The starting design is a 92-residue minibinder that lays its second strand along a strand of its target, a GlcG/HbpS family heme-binding protein from Acinetobacter, and rests its first helix against a target helix.

Target sequence: MIGFEQSFELIHCAIKVAREEQFKPMAIVVVDTSGNIVCSGRDNGANFMRHEIAYGKAVAAIGMQTNTRQLVKKSQDMPVFFNSIATAIDKPFIPQTGAILICKEDDVIGAIGASGGTGDQDEMILVKAIEHLKLSWK

Starting binder: DKDKYFIRIEATANSKDSNYNYSFYFNLGDDTYMRMMIYYKDGKLKFVFYFYAPDKEDIKEFKRLVFRILKFFGGDDDIEDFDVEVEELKKS

Folding the sequences together gives this model.
Amino acid sequence: MIGFEQSFELIHCAIKVAREEQFKPMAIVVVDTSGNIVCSGRDNGANFMRHEIAYGKAVAAIGMQTNTRQLVKKSQDMPVFFNSIATAIDKPFIPQTGAILICKEDDVIGAIGASGGTGDQDEMILVKAIEHLKLSWK
Amino acid sequence: DKDKYFIRIEATANSKDSNYNYSFYFNLGDDTYMRMMIYYKDGKLKFVFYFYAPDKEDIKEFKRLVFRILKFFGGDDDIEDFDVEVEELKKS
Repeated sequence: MIGFEQSFELIHCAIKVAREEQFKPMAIVVVDTSGNIVCSGRDNGANFMRHEIAYGKAVAAIGMQTNTRQLVKKSQDMPVFFNSIATAIDKPFIPQTGAILICKEDDVIGAIGASGGTGDQDEMILVKAIEHLKLSWK
Repeated sequence: DKDKYFIRIEATANSKDSNYNYSFYFNLGDDTYMRMMIYYKDGKLKFVFYFYAPDKEDIKEFKRLVFRILKFFGGDDDIEDFDVEVEELKKS
């Protein structure tokens, strides 16, 4: 399971990448394997909705055990099912690009989601942060 | 049954371009958590840390973690001249 120090370092690194790339301000959320927040961060200018969206993406990644890019087409194909999930769980659930699984070797240890830019930008800063800390992702 | 200890740490620092508005929540299990807020106020960057600890030894670990976090900002974010105050609130 991912610890708080790694979660903080991931969030800090991802926000720095977003600033260097001159993306819009990001909110970033790390959840554990149960979908509970371990650590969350929000850069200046990212409003509360950015936090909720990032959180919902991370929940979707960990709950569906895949990065959220893989969920976009499925959610479009089965909207009643995906909306039912969002109603059934007591957490946000947003199956949109911008969240990935955090892995150590072959083990999923959590998920990380971002909101602020495009979905591709949101995903890119997370991938770079994970790779900087020498972790794996999927 | 162990006493819970409450600790609040504040730091202020100078920053050239810092525009931070960070809220961090650290879940440590068993109702143990840390909240960290980082924001810009009155021309300075302010860090506020709250920690609830079930054990006195956890206070030492919390302080060590806080200084590591501050070191990350001091090393990579052009933030300098940290002024740190520690307020320990004990529960009887």

All structures and binding outcomes here are computed predictions, not measurements.

On the binder's strand, Tyr22, Phe24, Phe26 and Leu28 cover a largely hydrophobic patch that includes target Phe4, Phe8, Ile11 and Ile15. The binder's helix adds Leu65, Ile69, Phe72 and Phe73, while its Arg68 and Asp77 form salt bridges with target Glu5 and Lys16, respectively. Each variant is made from the baseline, the best design so far, and only improvements carry forward.

F73H changes a helix residue that packs against target Phe8 and His12. Relative to the baseline, the substitution is likely detrimental to binding. The variant has no reliable placement on the target. A smaller, more polar ring may cover target Phe8 less well.

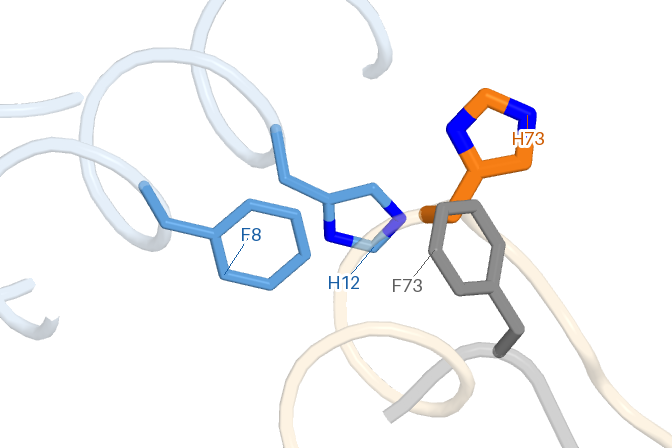
F73H is overlaid on the earlier pose near target Phe8 and His12, with the old side chain gray, the new one orange and target residues blue. Dashes in these pictures mark polar contacts in a single prediction; the description keeps to bonds found in a majority of the models.

F24L alters the middle of the binder's strand, where the ring meets target Phe8, Ile11 and Gly41. Carrying it, the binder is predicted to bind much like the baseline. Leucine keeps target Phe8 and Gly41 but loses Ile11, and binder Tyr22 gains a hydrogen bond to target His12. A smaller hydrophobe seems adequate, but Phe24 stays.

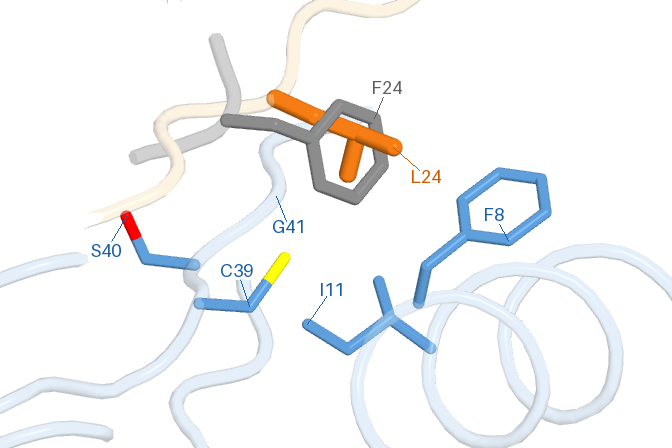
F24L is shown with target Phe8, Ile11, Cys39, Ser40 and Gly41.

Y22W, F24S and N27W come together. Besides Phe24, they replace Tyr22, which lies against target His12, Ile15 and Asp43, and Asn27, whose backbone pairs with target Val38. The variant is expected to fall short of the baseline in binding. Its position is uncertain, and lost hydrophobic packing cannot be separated from possible crowding by the tryptophans.

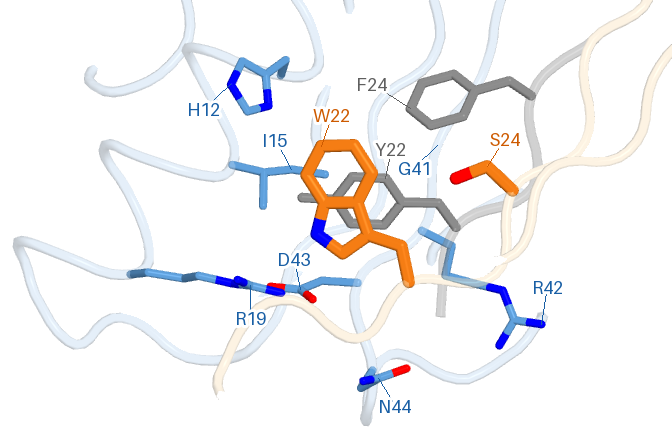
Y22W and F24S appear near target His12, Ile15, Arg19, Gly41 and Asp43.

L28I reshapes a strand residue that touches target Phe4. The substitution likely weakens predicted binding, and no dependable pose emerges. Isoleucine is as large as leucine but branches nearer the backbone, so shape may be the difficulty.

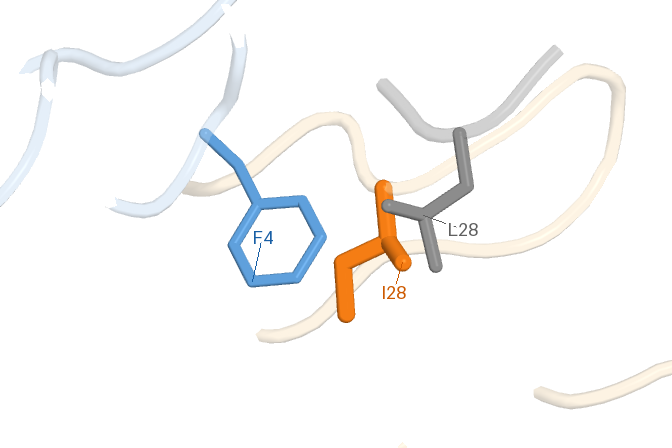
L28I is shown beside target Phe4.

N27T changes the residue whose backbone hydrogen-bonds to target Val38. With threonine, the binder is predicted to bind worse than the baseline, and its placement is unresolved. Threonine usually suits strands and can make the same backbone bond, so the contacts do not explain this result.

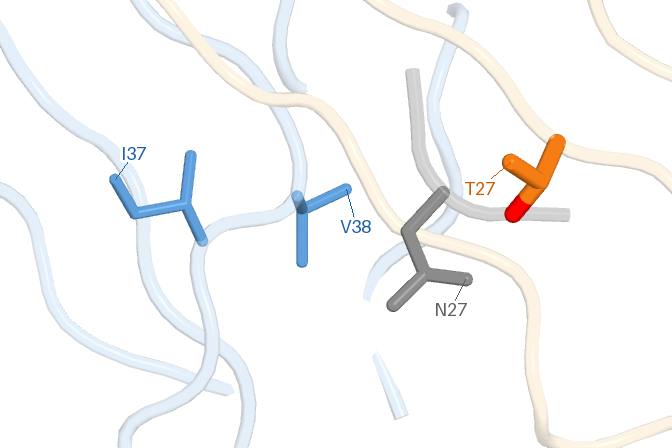
N27T is overlaid on the earlier pose beside target Ile37 and Val38.

S23Y, N27Y and L28W put aromatic rings along the strand. Ser23 only grazes target Ser40, Gly41 and Arg42, Asn27 pairs with target Val38, and Leu28 meets target Phe4. Binding is expected to fall below the baseline. The model cannot place this variant with confidence. Added bulk may disturb strand pairing, though no single substitution can be blamed.

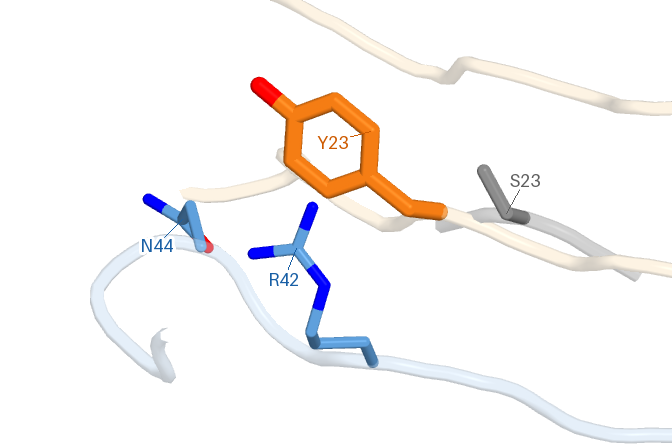
S23Y is shown with target Arg42 and Asn44.

N27L puts a hydrophobic side chain where the binder's backbone pairs with target Val38. It is likely detrimental to modelled binding, and the bound arrangement is uncertain. Both leucine and threonine fare worse than asparagine, suggesting a side-chain role that the backbone contact does not reveal.

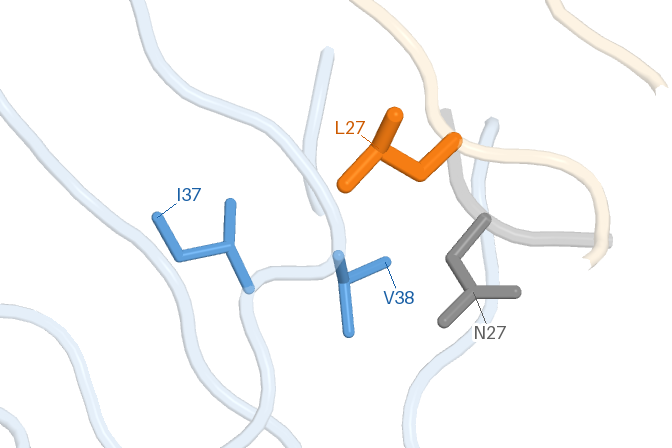
N27L appears beside target Ile37 and Val38.

S23D, F67Y and D77I span strand, helix and loop. Ser23 lies near target Arg42, Phe67 has no consistent target contact, and Asp77 pairs with target Lys16. Carrying all three, the binder is predicted to bind like the baseline. Asp23 gains a salt bridge and a backbone hydrogen bond with target Arg42, and binder Asn21 hydrogen-bonds to target Asn44. Neither Tyr67 nor Ile77 engages the target steadily. The gains may offset the lost salt bridge, and none of the substitutions is kept.

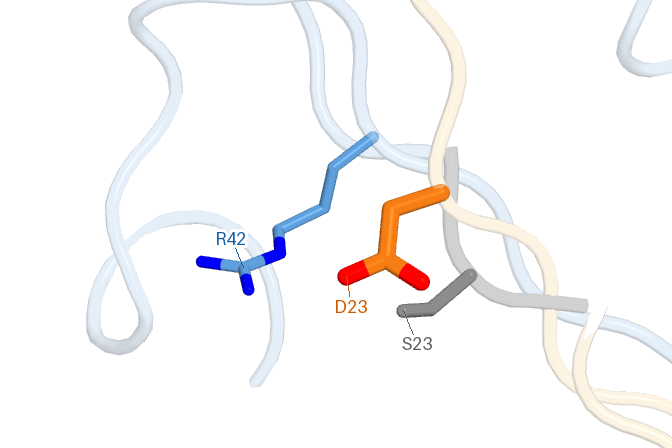
S23D is shown with target Arg42.

F24S, now alone, removes the ring that contacts target Phe8, Ile11 and Gly41. The variant is expected to trail the baseline in binding, and it finds no convincing pose. Since leucine is tolerated here, serine is probably too small and polar for this patch.

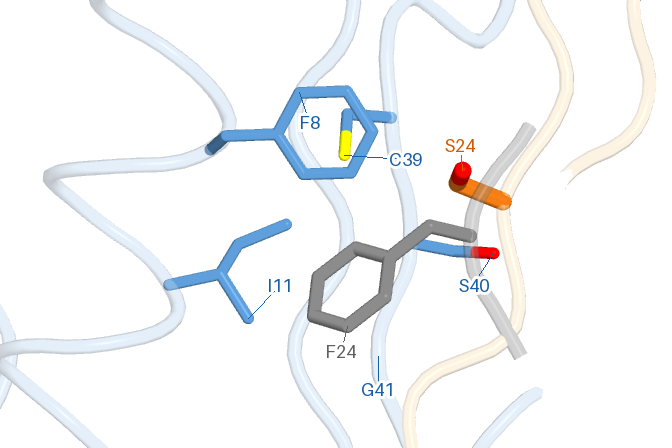
F24S appears with target Phe8, Ile11, Cys39, Ser40 and Gly41.

Y25H, L28A and R68Q are tested together. Tyr25 brushes target Val38, Cys39 and Ser40, Leu28 touches target Phe4, and Arg68 pairs with target Glu5. The set likely harms predicted binding, leaving no trustworthy contacts to inspect. Reduced packing and the loss of a charge pair are both plausible causes.

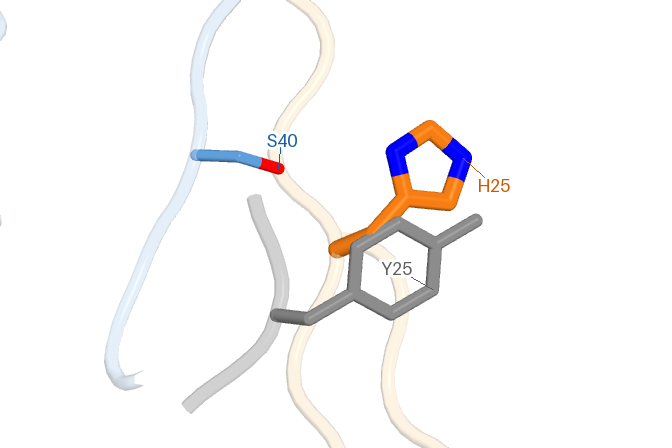
Y25H is shown beside target Ser40.

S23E places an acidic side chain where serine makes only glancing contact with target Ser40, Gly41 and Arg42. Carrying it, the binder is predicted to bind better than the baseline. Glu23 forms a salt bridge and a backbone hydrogen bond with target Arg42, so charge pairing probably helps secure the adjoining strands. Aspartate makes these contacts too, but its accompanying substitutions prevent a direct comparison. S23E enters the baseline.

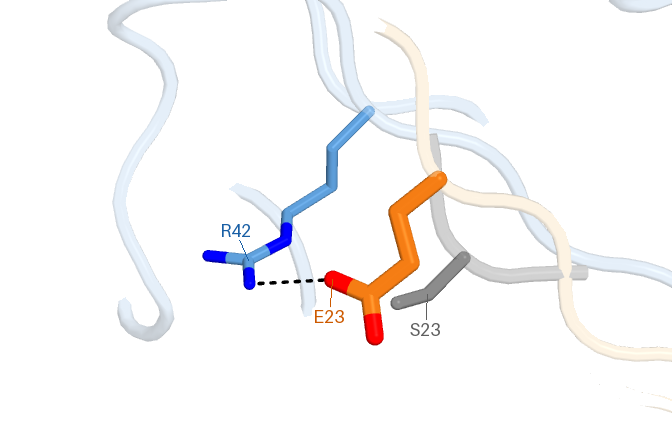
S23E is shown with target Arg42.

N21H, L28W and F73H come next. Asn21 packs against target Asn44 and pairs with its backbone, Leu28 meets target Phe4, and Phe73 covers target Phe8 and His12. The variant is expected to fall far short of the baseline in binding, and it cannot be placed reliably. F73H, unfavorable alone in the starting design, may contribute.

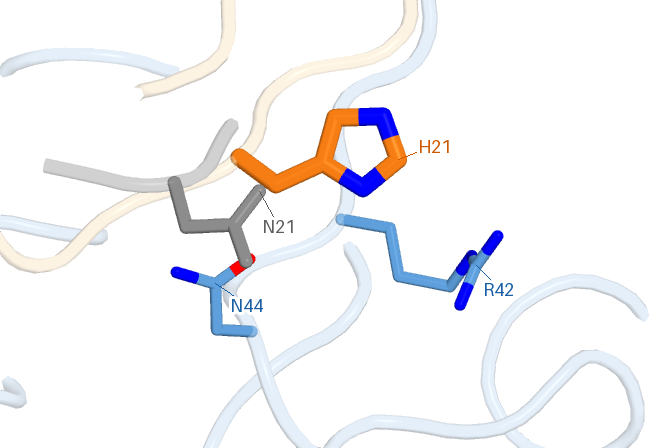
N21H appears near target Arg42 and Asn44.

M36Q changes a residue on the binder's third strand that reaches target Phe8. It is likely very detrimental to predicted binding, with no clear pose. Glutamine is similar in length to methionine, which suggests that a polar amide is poorly suited to this hydrophobic environment.

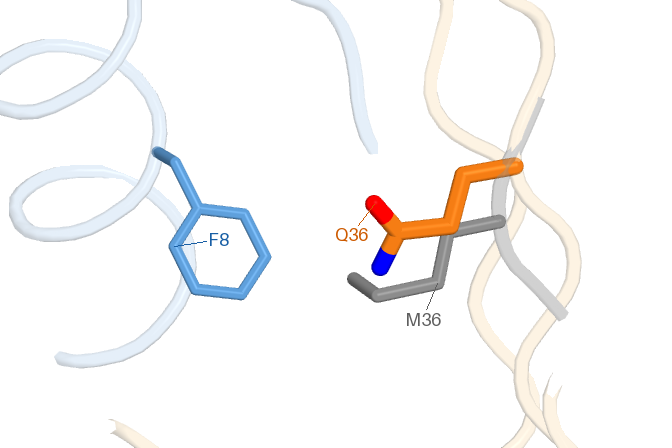
M36Q is shown beside target Phe8.

F73Y adds a hydroxyl to the ring lying against target Phe8 and His12. With it, the binder is predicted to bind worse than the baseline. The docking is uncertain, but the cost of burying a polar group is one possible reason.

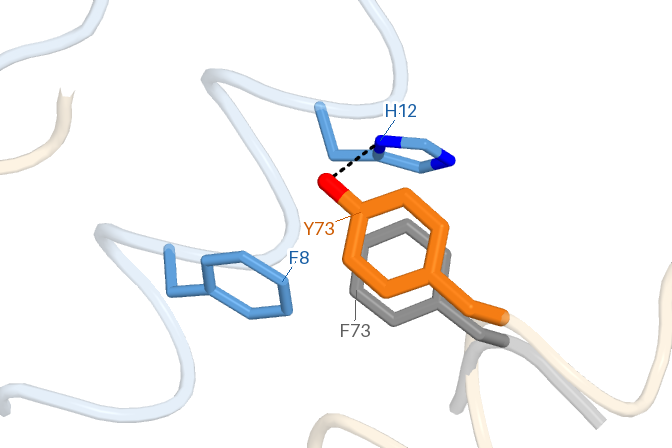
F73Y appears with target Phe8 and His12.

L28I, I69M and F73W reshape hydrophobic contacts: Leu28 with target Phe4, Ile69 with target Phe8, and Phe73 with target Phe8 and His12. Binding is expected to drop far below the baseline, and no credible arrangement emerges. Hydrophobicity alone seems insufficient. L28I is already unfavorable by itself, while the effects of the helix substitutions are not isolated.

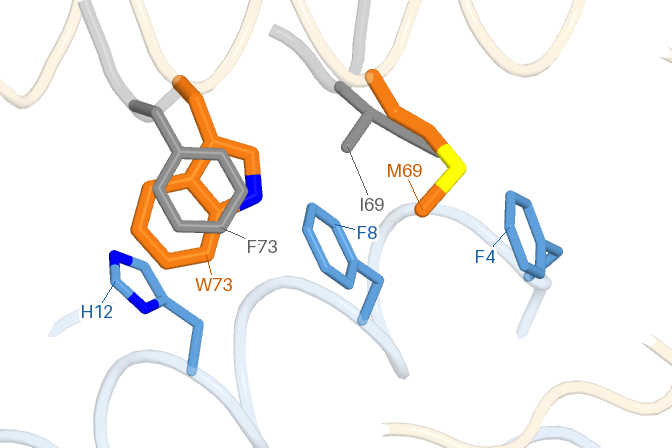
F73W and I69M are shown with target Phe4, Phe8 and His12.

L28F puts a ring in place of the leucine touching target Phe4. It is likely neutral for modelled binding. Phe28 keeps that contact, apparently with no benefit from its aromatic surface, and the baseline stands.

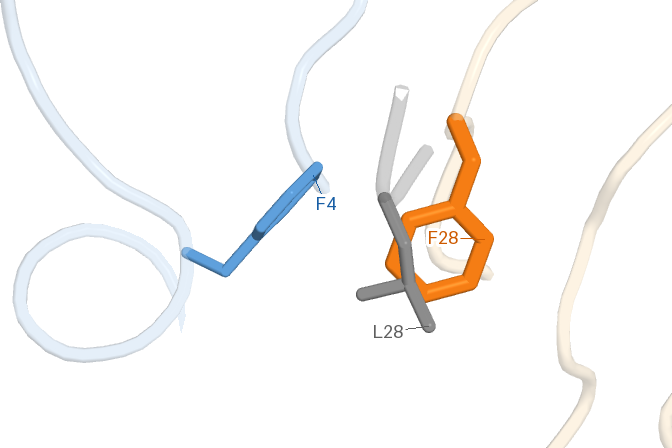
L28F appears beside target Phe4.

Y20L, L28K and F73Y are combined. Tyr20 skims target His12 and Arg19, Leu28 contacts target Phe4, and Phe73 meets target Phe8 and His12. Carrying these, the binder is predicted to bind better than the baseline. Leu20 only brushes target Arg19, Lys28 still packs against target Phe4, and Tyr73 keeps the ring's contacts while hydrogen-bonding to target His12. Binder Asn27 and Tyr33 gain packing against target Ile37 and Phe4, respectively, and the salt bridge from Asp77 to target Lys16 disappears.

Lysine's hydrocarbon stem probably stands in for leucine. Because F73Y alone is unfavorable, the new hydrogen bond cannot simply take the credit, and tyrosine's value appears to depend on the accompanying changes. All three enter the baseline.

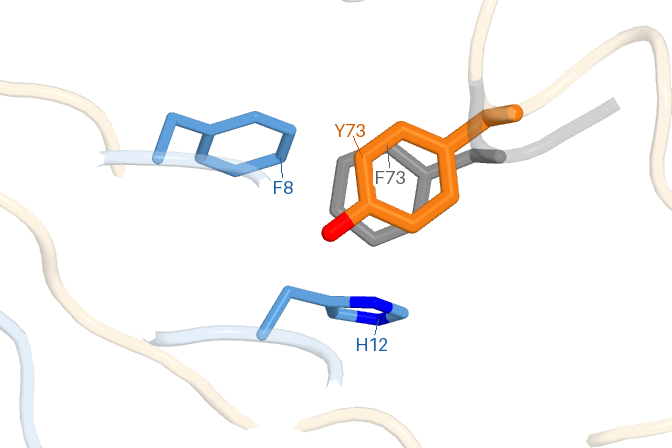
F73Y in this combination is shown with target Phe8 and His12.

Y22L shrinks a strand residue that contacts target His12, Ile15, Arg19 and Asp43. The variant is expected to far surpass the baseline in binding. Leu22 keeps only target Ile15 and Asp43. It may fit there more snugly, or leave room around target His12 for binder Tyr73, although the contacts alone do not explain so large a gain. Y22L is kept.

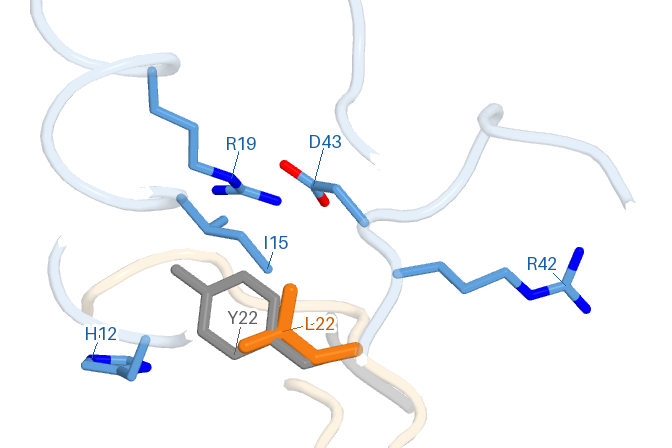
Y22L appears with target His12, Ile15, Arg19, Arg42 and Asp43.

The best design overall carries Y20L, Y22L, S23E, L28K and F73Y. Its interface is modelled with confidence, and it is predicted to bind far better than the starting design.

Final binder: DKDKYFIRIEATANSKDSNLNLEFYFNKGDDTYMRMMIYYKDGKLKFVFYFYAPDKEDIKEFKRLVFRILKFYGGDDDIEDFDVEVEELKKS

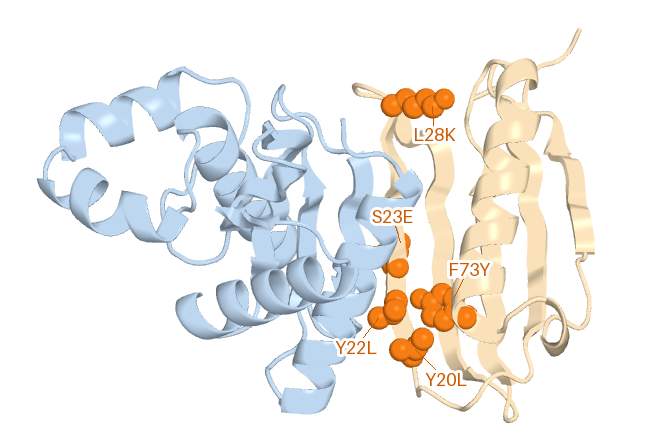
The final complex shows the target in pale blue and the binder in pale orange, with side chains that differ from the start as orange spheres.

The predictions favor a binder whose strand pairs with the target's, with backbone hydrogen bonds from binder positions 21, 23, 25 and 27 to target Asn44, Arg42, Ser40 and Val38, respectively. Glutamate at 23 adds a salt bridge to target Arg42, and asparagine is preferred at 27. The alternating positions supply hydrophobic packing: leucine at 22 against target Ile15, phenylalanine or leucine at 24 against target Phe8, and phenylalanine at 26 against target Phe4 and Phe8. Position 28 can meet target Phe4 with leucine, phenylalanine or, in the final combination, lysine.

Around the target helix, the favored design keeps binder Met36, Leu65, Ile69 and Phe72 as a nonpolar cover, with Arg68 paired to target Glu5, though of these only Met36 is tested alone. Position 73 suits phenylalanine, or tyrosine when accompanied by Leu20 and Lys28. The predictions argue against polar replacements at 24 and 36, histidine at 73, isoleucine at 28, threonine or leucine at 27, and loading the strand with several bulky aromatic rings at once.